Student: What is the target?

Tutor: An acylphosphatase from a Vulcanimicrobiota bacterium, possibly just one domain of it. The binder is an antibody Fv.

Student: These are the starting sequences.

Target: MRERRNVRIRGGVQGVFFRATVRRIASRYDVHGFVRNVGTDVVEIEAEGAAEVVNAFIADVLAHPPPGARIDDLRSEAVAVLRETGFCVKADLRMRAGE

Binder: VH: QVQLVQSGAEVKKPGSSVKVSCKASGGTSFYRLIGWVRQAPGQGLEWVGSVDTDDGETNYARKFQGRVTITADKSSNIAYMELTSLRFEDTAVYYCARLIRLYPSFDSSYYSYIIIVWGQGTTVTVSS VL: QSALTQPPSASGSPGQSVTISCTGTYNDAAYGNFFSWYQQHAGKVPKLMIFEATFRLSGVPDRFSGSKSGNTASLTVSGLQAEDEADYYCSSAIDPDTPLVFGGGTKLTVL

Modelled complex:
Amino acid sequence: MRERRNVRIRGGVQGVFFRATVRRIASRYDVHGFVRNVGTDVVEIEAEGAAEVVNAFIADVLAHPPPGARIDDLRSEAVAVLRETGFCVKADLRMRAGE
Amino acid sequence: QVQLVQSGAEVKKPGSSVKVSCKASGGTSFYRLIGWVRQAPGQGLEWVGSVDTDDGETNYARKFQGRVTITADKSSNIAYMELTSLRFEDTAVYYCARLIRLYPSFDSSYYSYIIIVWGQGTTVTVSS
Amino acid sequence: QSALTQPPSASGSPGQSVTISCTGTYNDAAYGNFFSWYQQHAGKVPKLMIFEATFRLSGVPDRFSGSKSGNTASLTVSGLQAEDEADYYCSSAIDPDTPLVFGGGTKLTVL
């Protein structure tokens, strides 16, 4: 069954090649979606595919963060399937004041 | 790659205290949540408690309230667990652990911990 | 009474399937999403196998699977192999002040 999950990883996860690492890991799975920075301390991933493949991808990211990264929190939930193709890095979603 | 390296084995008398250290190595200081799990000989895993290294907040299992103090020195990347008024049943291997807080949905106020990175363990023997 | 109840032992022959249960005694079904499973070989540090009831960590053989129903999680080992002989612990949160407890453990013997 096709599923899509939104995952937010909080910690020391920006400026450490985390998004590039996620994209590289995604290339080994039949998953579609995106990765992006949110605010100053979150990496957001959306991944769509077969449920077991999405779960394996998320677990692989959690097990193999880039050097220098620190994962403190993980939040995830199922979201609506978009039937997206490809896996890309999206522009940052900024939360800083005055922007 | 981050490793957790713990202090060496300890032999203590009943009524005394022990302080076990746990140092993150392989990089700069970058962990936030440190926990402690013990295992008595032939027994199961037992949660002791945790510290948040950002604000010093602790969570201690009810069994250990009043006897355990968990601290961290963020500048040195060392966390400590001190257990006082030692008893024979405190004989165990004590593991430190880097905790990841897992929330099952975006709006959940509930969370649990998962542990991917464990220290090698420190054997504490309480003996007269 | 333990907050997470596991059978103390389980066994099977090579090639068979074995299921280890873990039952919580809490009322809030949201805690059913916190179940994790750890494997510990004799003399070794525990190793996380499965988190959030069903997520198998990278590097864990696919013969290990997790499931849940209500307040019970299950770890199933299909195609049992000799190296699967180990102790298995479930874990979960049980209330807002208790974000982690472990079950009593299950010794899995391969016959």
């Amino acid at each position: 069954m096709r599923e899509r999950r939104n995952v937010r990883i909080r910690g020391g996860v920006q400026g450490v090649f985390f998004r590039a690492t996620v994209r590289r890991i995604a290339s080994r799975y039949d998953v579609h979606g995106f990765v992006r920075n949110v605010g100053t301390d979150v990496v957001e991933i959306e991944a769509e595919g077969a449920a077991e493949v999405v779960n394996a991808f998320i677990a692989d990211v959690l097990a193999h963060p880039p050097p220098g990264a620190r994962i403190d929190d993980l939040r995830s939930e199922a979201v609506a399937v978009l039937r997206e193709t490809g896996f890309c890095v999206k522009a940052d979603l900024r939360m800083r004041a005055g922007e | 790659q981050v490793q957790l390296v713990q202090s060496g084995a300890e032999v203590k008398k009943p009524g005394s205290s022990v302080k076990v250290s746990c140092k993150a190595s392989g990089g700069t200081s970058f962990y936030r949540l440190i926990g402690w799990v013990r295992q008595a000989p032939g027994q199961g895993l037992e949660w002791v408690g945790s510290v948040d290294t950002d604000d010093g907040e602790t969570n201690y299992a009810r069994k250990f309230q009043g006897r355990v103090t968990i601290t961290a020195d963020k500048s040195s990347n060392i966390a400590y667990m001190e257990l006082t008024s030692l008893r024979f049943e405190d004989t165990a291997v004590y593991y430190c652990a880097r905790l990841i807080r897992l929330y099952p949905s975006f709006d959940s106020s509930y969370y649990s911990y998962i542990i991917i990175v464990w220290g090698q363990g420190t054997t504490v023997t309480v003996s007269s | 009474q333990s907050a997470l109840t596991q059978p103390p032992s389980a066994s099977g022959s090579p090639g068979q399937s074995v299921t280890i249960s873990c039952t919580g005694t809490y009322n809030d079904a949201a805690y059913g999403n916190f179940f994790s499973w750890y494997q510990q070989h004799a003399g070794k540090v525990p190793k996380l196998m499965i988190f959030e009831a069903t997520f198998r960590l990278s590097g864990v053989p696919d013969r290990f699977s997790g499931s849940k129903s209500g307040n019970t999680a299950s770890l199933t080992v299909s195609g049992l192999q000799a190296e699967d002989e180990a102790d298995y612990y479930c874990s979960s949160a049980i209330d807002p002040d208790t974000p982690l407890v472990f079950g009593g453990g299950t010794k899995l013997t391969v016959l």

Where is the site?

Tutor: It covers the target's strand from Arg70 to Glu77, a neighbouring strand carrying Arg5 and Arg8, and the helix from Asn55 to Ala63. Numbering is sequential along each chain, not an antibody scheme; residues without a heavy-chain or light-chain label are the target's. All structures and substitution effects here come from computer prediction, not measurement. Each candidate is compared with the template, the best design so far.

Student: Heavy-chain Leu102 in CDR-H3 rests on Leu74, and light-chain Gly32 has no stable contact. Is heavy-chain L102E + light-chain G32A predicted to weaken or strengthen association?

Tutor: To weaken it greatly. The glutamate only grazes Leu74, and the alanine makes no lasting contact. A charge probably suits that hydrophobic spot poorly, though neither substitution is tested alone.

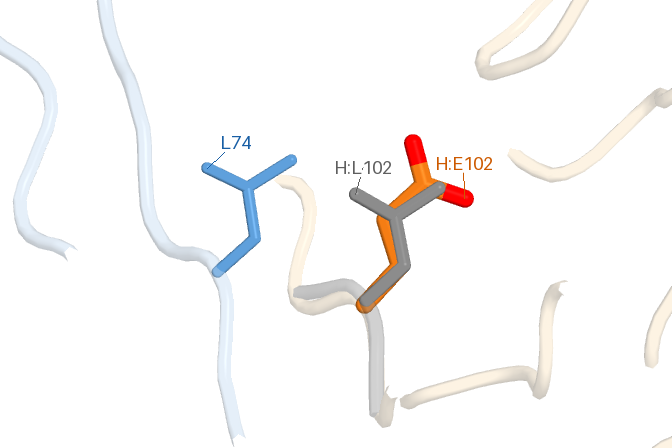
Heavy-chain L102E beside Leu74, with the old side chain gray, the new one orange and the target blue. The close-ups each come from a single predicted structure, whose polar contacts are dashed; the text goes by what most predictions agree on, which may be fewer bonds.

Student: Heavy-chain Tyr103 lies against Asp73 and Arg75, its backbone hydrogen-bonded to Leu74's. Light-chain framework Phe51 touches Ala59 and Leu62. Could heavy-chain Y103E + light-chain F51L boost binding?

Tutor: No, predicted binding falls sharply. No reliable pose emerges, so contacts cannot explain it. Losing both aromatic rings, or putting an acid near Asp73, may be responsible.

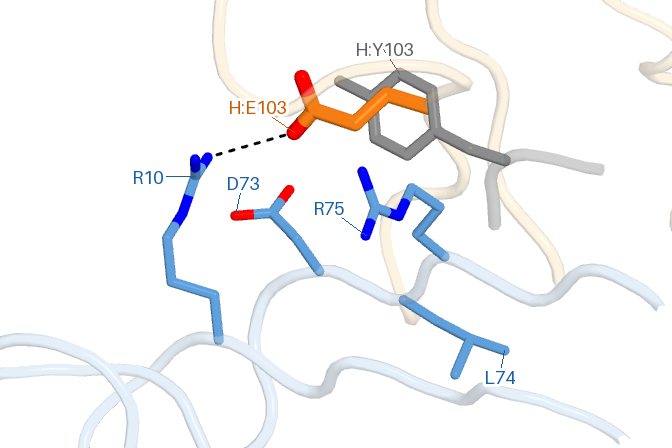
Heavy-chain Y103E with Arg10, Asp73, Leu74 and Arg75.

Student: In CDR-L2, light-chain Glu52 forms a salt bridge with Arg5, and light-chain Thr54 brushes Asn55. Does light-chain E52D + T54N do anything to predicted binding?

Tutor: Yes, it strengthens it, and this becomes the template. The shorter aspartate loses the bridge, the asparagine still brushes Asn55, and heavy-chain Ser105 gains contact with Glu77. These contacts don't readily explain the gain.

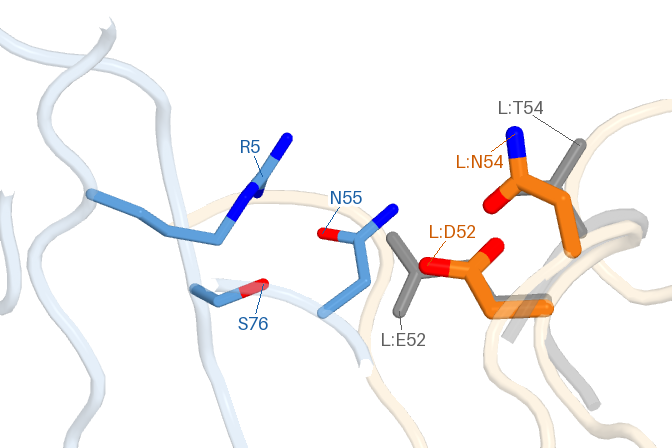
Light-chain E52D + T54N with Arg5, Asn55 and Ser76.

Student: Heavy-chain Phe30 grazes Arg70, heavy-chain Arg101 pairs backbones with Asp72 and Leu74, and heavy-chain Phe106 covers Asn6, Arg8 and Arg75 through Glu77. Is heavy-chain F30E + R101V + F106Q predicted to bind more tightly than the template?

Tutor: No, more weakly. Yet the glutamate bridges to Arg70, valine keeps the backbone pairing, and glutamine hydrogen-bonds to Asn6. Perhaps these polar gains cannot replace the ring's packing, but the effects are inseparable.

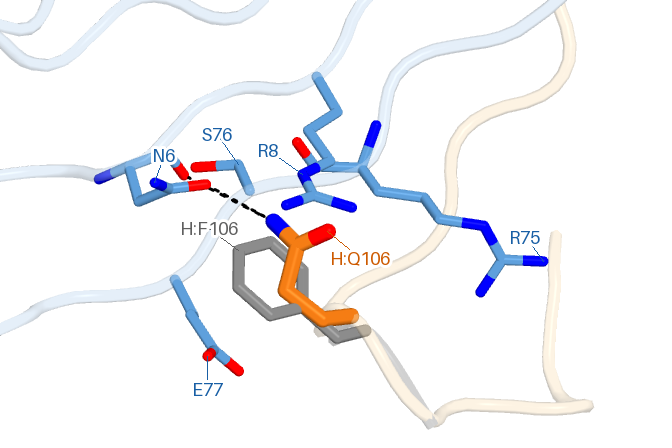
Heavy-chain F106Q with Asn6, Arg8, Arg75, Ser76 and Glu77.

Student: Back to heavy-chain Tyr103, over Asp73 and Arg75. Briefly: Y103D and predicted binding?

Tutor: Impairs it severely. The backbone pairing with Leu74 survives, but the pose shifts and the new aspartate sits near Asp73. Repulsion and lost ring packing are likely causes, consistent with the earlier glutamate candidate.

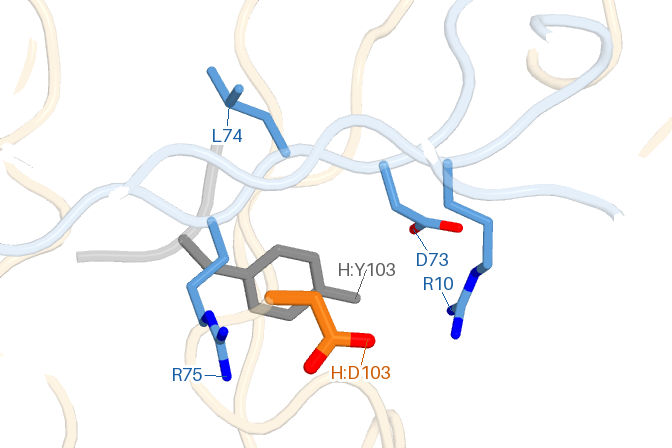
Heavy-chain Y103D with Arg10, Asp73, Leu74 and Arg75.

Student: Heavy-chain Thr28 and Phe30 skim Gly68 and Arg70, respectively. Heavy-chain Ser105 touches Glu77 and has a backbone hydrogen bond with Arg75. Does heavy-chain T28E + F30A + S105R weaken or strengthen modelled association?

Tutor: Neither, so the template stays. The glutamate makes no stable contact, while the alanine and arginine only graze the target. These positions seem tolerant, unless their effects cancel.

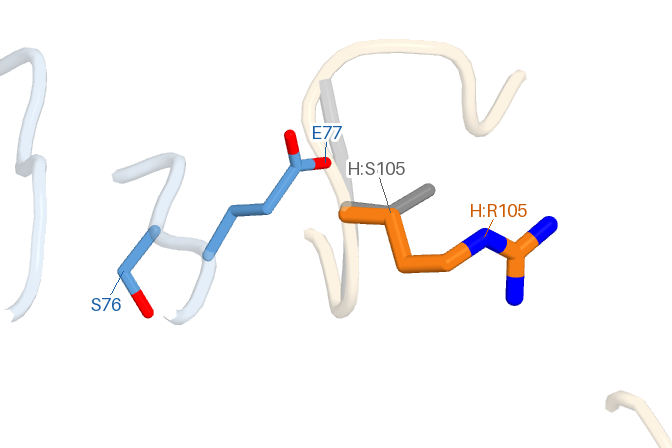
Heavy-chain S105R with Ser76 and Glu77.

Student: Heavy-chain Ile100 nestles against Leu62, Ile71 and Asp73, and heavy-chain Tyr103 still covers Asp73 and Arg75. Could heavy-chain I100M + Y103H boost binding?

Tutor: No, predicted binding stays level. Methionine meets Ile71 and Leu74, and histidine hydrogen-bonds to Asp73. Keeping a hydrophobic side chain and a ring, respectively, probably preserves the fit.

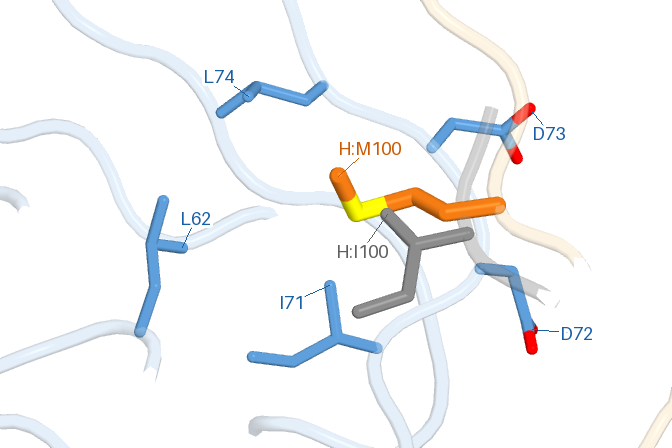
Heavy-chain I100M with Leu62 and Ile71 through Leu74.

Student: Does heavy-chain Y103F, at that same spot over Asp73 and Arg75, do anything to predicted binding?

Tutor: Yes, it strengthens it, giving a new template. The ring stays on Asp73 and the backbone pairing holds. The pose shifts, with heavy-chain Arg101 forming a salt bridge to Asp73. The ring appears useful and the hydroxyl unnecessary.

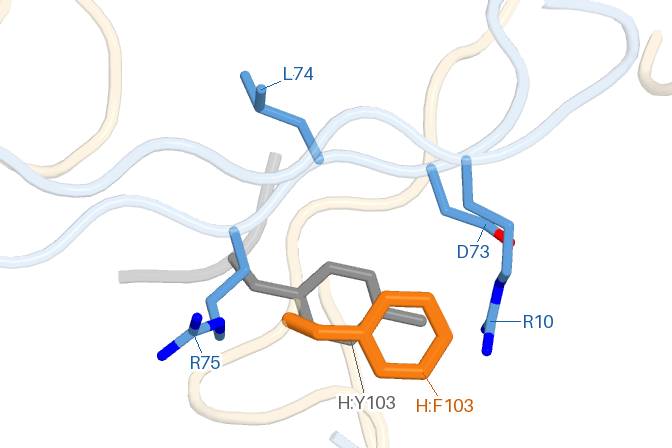
Heavy-chain Y103F with Arg10, Asp73, Leu74 and Arg75.

Student: Heavy-chain Asp54 in CDR-H2 has a salt bridge with Arg70. Light-chain Phe55 lies on the helix at Asn55, Ile58 and Ala59. Is heavy-chain D54Y + light-chain F55L expected to bind more tightly?

Tutor: No, more weakly. Tyrosine trades the bridge for a hydrogen bond and packing with Arg70, while leucine retains only Asn55. Either loss could matter.

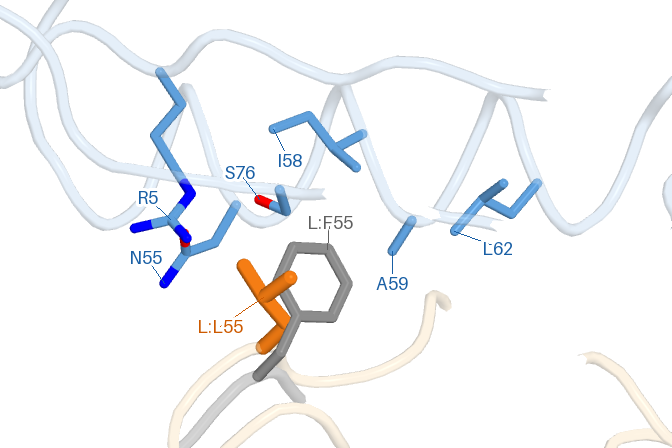
Light-chain F55L with Arg5, Asn55, Ile58, Ala59, Leu62 and Ser76.

Student: Light-chain Phe55 again, on the same helix patch. Briefly: F55M and predicted binding?

Tutor: Impairs it. Methionine reaches Asn55 and Ile58 but loses Ala59. A flexible chain probably covers this surface less well than a broad, flat ring.

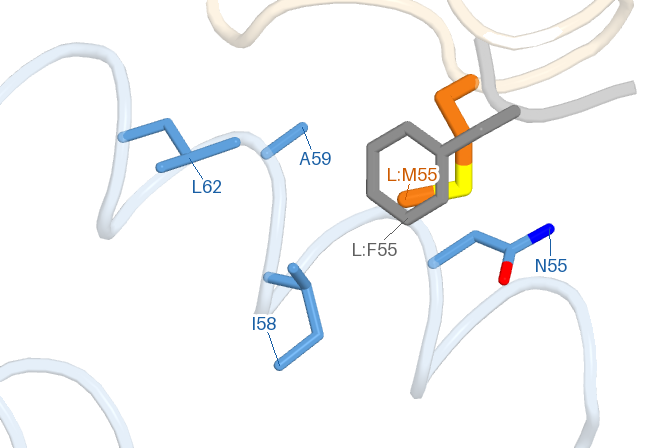
Light-chain F55M with Asn55, Ile58, Ala59 and Leu62.

Student: Heavy-chain Ile100 now touches Ile71 and Asp73, and heavy-chain Phe106 spans Arg8, Arg10, Val42 and Asp73 through Arg75. Does heavy-chain I100R + F106Q weaken or strengthen modelled association?

Tutor: Weakens it greatly. The pose shifts, arginine keeps only Ile71, and glutamine lies by Arg8, Arg75 and Glu77. Heavy-chain Arg98 loses its hydrogen bond to Ile71's backbone. Both positions may prefer hydrophobic side chains, though the blame cannot be divided.

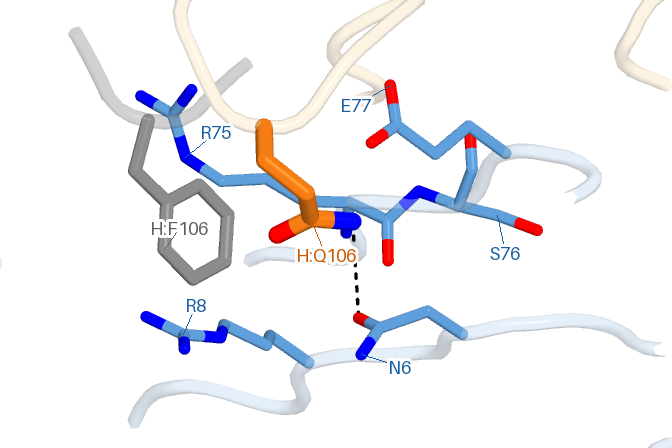
Heavy-chain F106Q with Asn6, Arg8 and Arg75 through Glu77, the old binder overlaid on the new pose.

Student: Heavy-chain Leu33 in CDR-H1 has no stable contact, heavy-chain Phe106 spans the strands as before, and light-chain Leu57 grazes Ala59. Could heavy-chain L33Y + F106L + light-chain L57M boost binding?

Tutor: Yes, predicted binding rises, and this is the new template. In a shifted pose, tyrosine meets Asp72 and methionine reaches Ala63. Leucine settles on Asn6, Arg8 and Arg75 through Glu77, with backbone hydrogen bonds. Broader packing may explain the gain, but no single substitution can be credited.

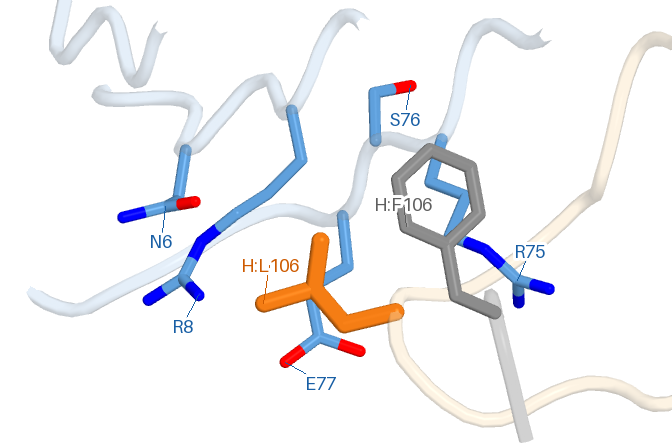
Heavy-chain F106L with Asn6, Arg8 and Arg75 through Glu77, the old binder overlaid on the new pose.

Student: Heavy-chain Ser108 has a backbone hydrogen bond with Arg75, and light-chain Phe51 rests on Ala59 and Leu62. Does heavy-chain S108D + light-chain F51Y do anything to predicted binding?

Tutor: Yes, it weakens it. Aspartate loses that bond and forms no salt bridge with Arg75. Tyrosine exchanges Ala59 for Leu74, and its hydroxyl may suit these hydrophobic surroundings poorly. Either could be responsible.

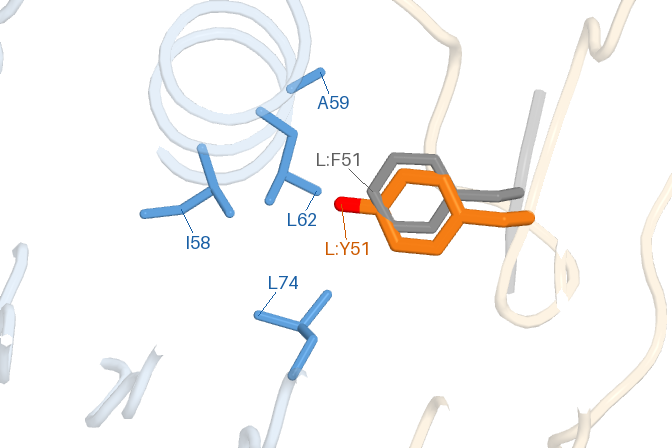
Light-chain F51Y with Ile58, Ala59, Leu62 and Leu74.

Student: Light-chain Phe55 now contacts Arg5, Asn55 and Ile58. Is F55L alone predicted to bind more tightly than the template?

Tutor: No, more weakly. Leucine just brushes Asn55. As with methionine, being hydrophobic seems insufficient without the ring's reach.

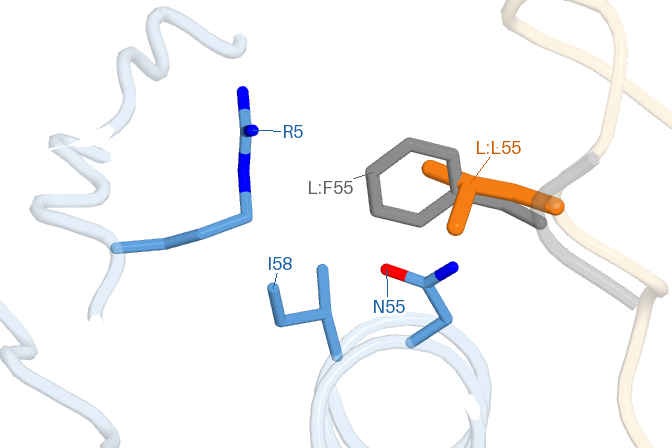
Light-chain F55L with Arg5, Asn55 and Ile58.

Student: Heavy-chain Phe30 still skims Arg70. Briefly: F30L and predicted binding?

Tutor: No appreciable effect. Leucine skims it too, although heavy-chain Tyr31 gains contact with Arg70 and Ile71. As the alanine candidate suggested, this ring seems dispensable.

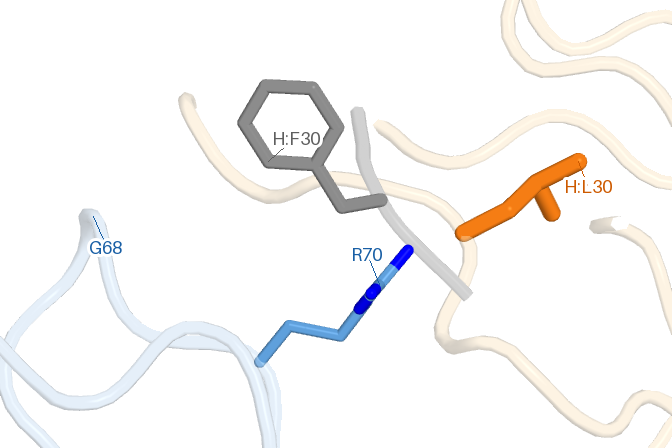
Heavy-chain F30L with Gly68 and Arg70.

Student: Heavy-chain Gly27 in CDR-H1 has no lasting target contact. Does G27L weaken or strengthen modelled association?

Tutor: Neither. Leucine makes no lasting contact either, so its added bulk presumably lies outside the interface.

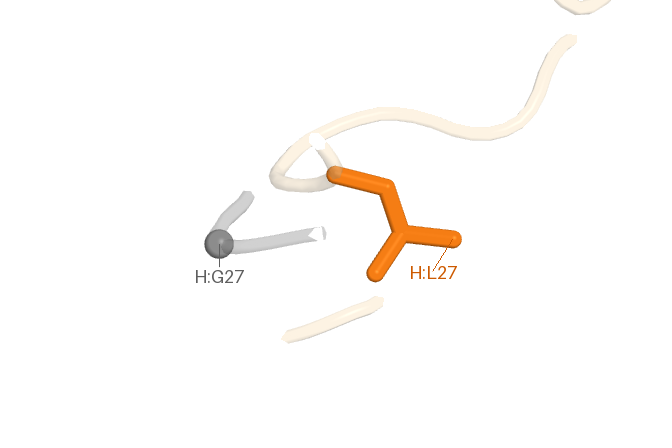
Heavy-chain G27L, with no target residue near enough to draw.

Student: Heavy-chain Tyr33 leans on Asp72, and heavy-chain Ile100 on Leu62, Ile71 and Asp73. Could heavy-chain Y33R + I100K boost binding?

Tutor: No, predicted binding drops steeply. That is despite arginine bridging to Asp73, and lysine touching Leu62 and hydrogen-bonding to Ile71's backbone. Burying a charge beside those hydrophobic residues may be costly, echoing heavy-chain I100R, though neither is tested alone.

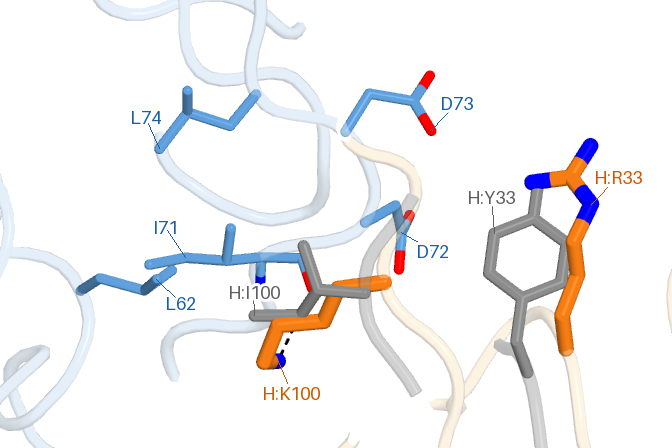
Heavy-chain Y33R + I100K with Leu62 and Ile71 through Leu74.

Student: Which design is best overall?

Tutor: The one carrying heavy-chain L33Y + Y103F + F106L and light-chain E52D + T54N + L57M. Its predicted binding is far better than the starting design's, and its modelled interface is confident.

Its sequence: VH: QVQLVQSGAEVKKPGSSVKVSCKASGGTSFYRYIGWVRQAPGQGLEWVGSVDTDDGETNYARKFQGRVTITADKSSNIAYMELTSLRFEDTAVYYCARLIRLFPSLDSSYYSYIIIVWGQGTTVTVSS VL: QSALTQPPSASGSPGQSVTISCTGTYNDAAYGNFFSWYQQHAGKVPKLMIFDANFRMSGVPDRFSGSKSGNTASLTVSGLQAEDEADYYCSSAIDPDTPLVFGGGTKLTVL

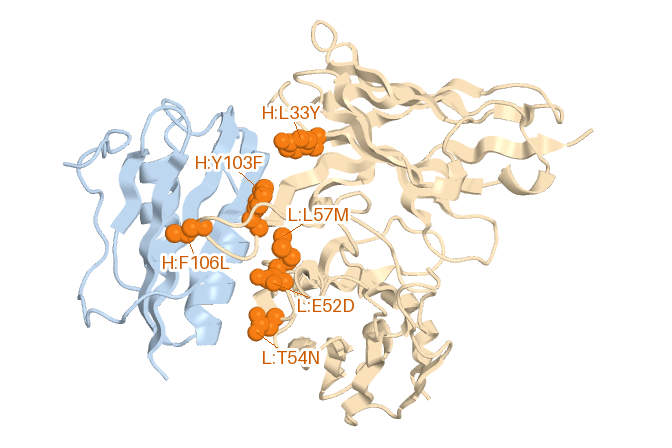
The final complex, with the target pale blue, the binder pale orange and side chains changed from the start as orange spheres.

Student: What does this target want from a binder?

Tutor: The predictions favor a CDR-H3 that pairs with the target's strand, through the backbones of heavy-chain Arg101 and Phe103 at Asp72 and Leu74. Around that pairing, they favor hydrophobic side chains at heavy-chain 100, 102 and 106, and a ring at heavy-chain 103, preferably phenylalanine. On the helix, they favor phenylalanine at light-chain 55 and probably 51. Heavy-chain Tyr33 and light-chain Met57 extend the contact, though their individual worth is unknown, while heavy-chain 27 and 30 look tolerant.

They disfavor an acid at heavy-chain 103 and leucine or methionine at light-chain 55. Less certainly, since these come only in combinations, they disfavor charges at heavy-chain 100 or 102 and glutamine at heavy-chain 106. Although this site is rich in charged residues, a new salt bridge does not guarantee better predicted binding, and preserving close packing looks like the safer choice.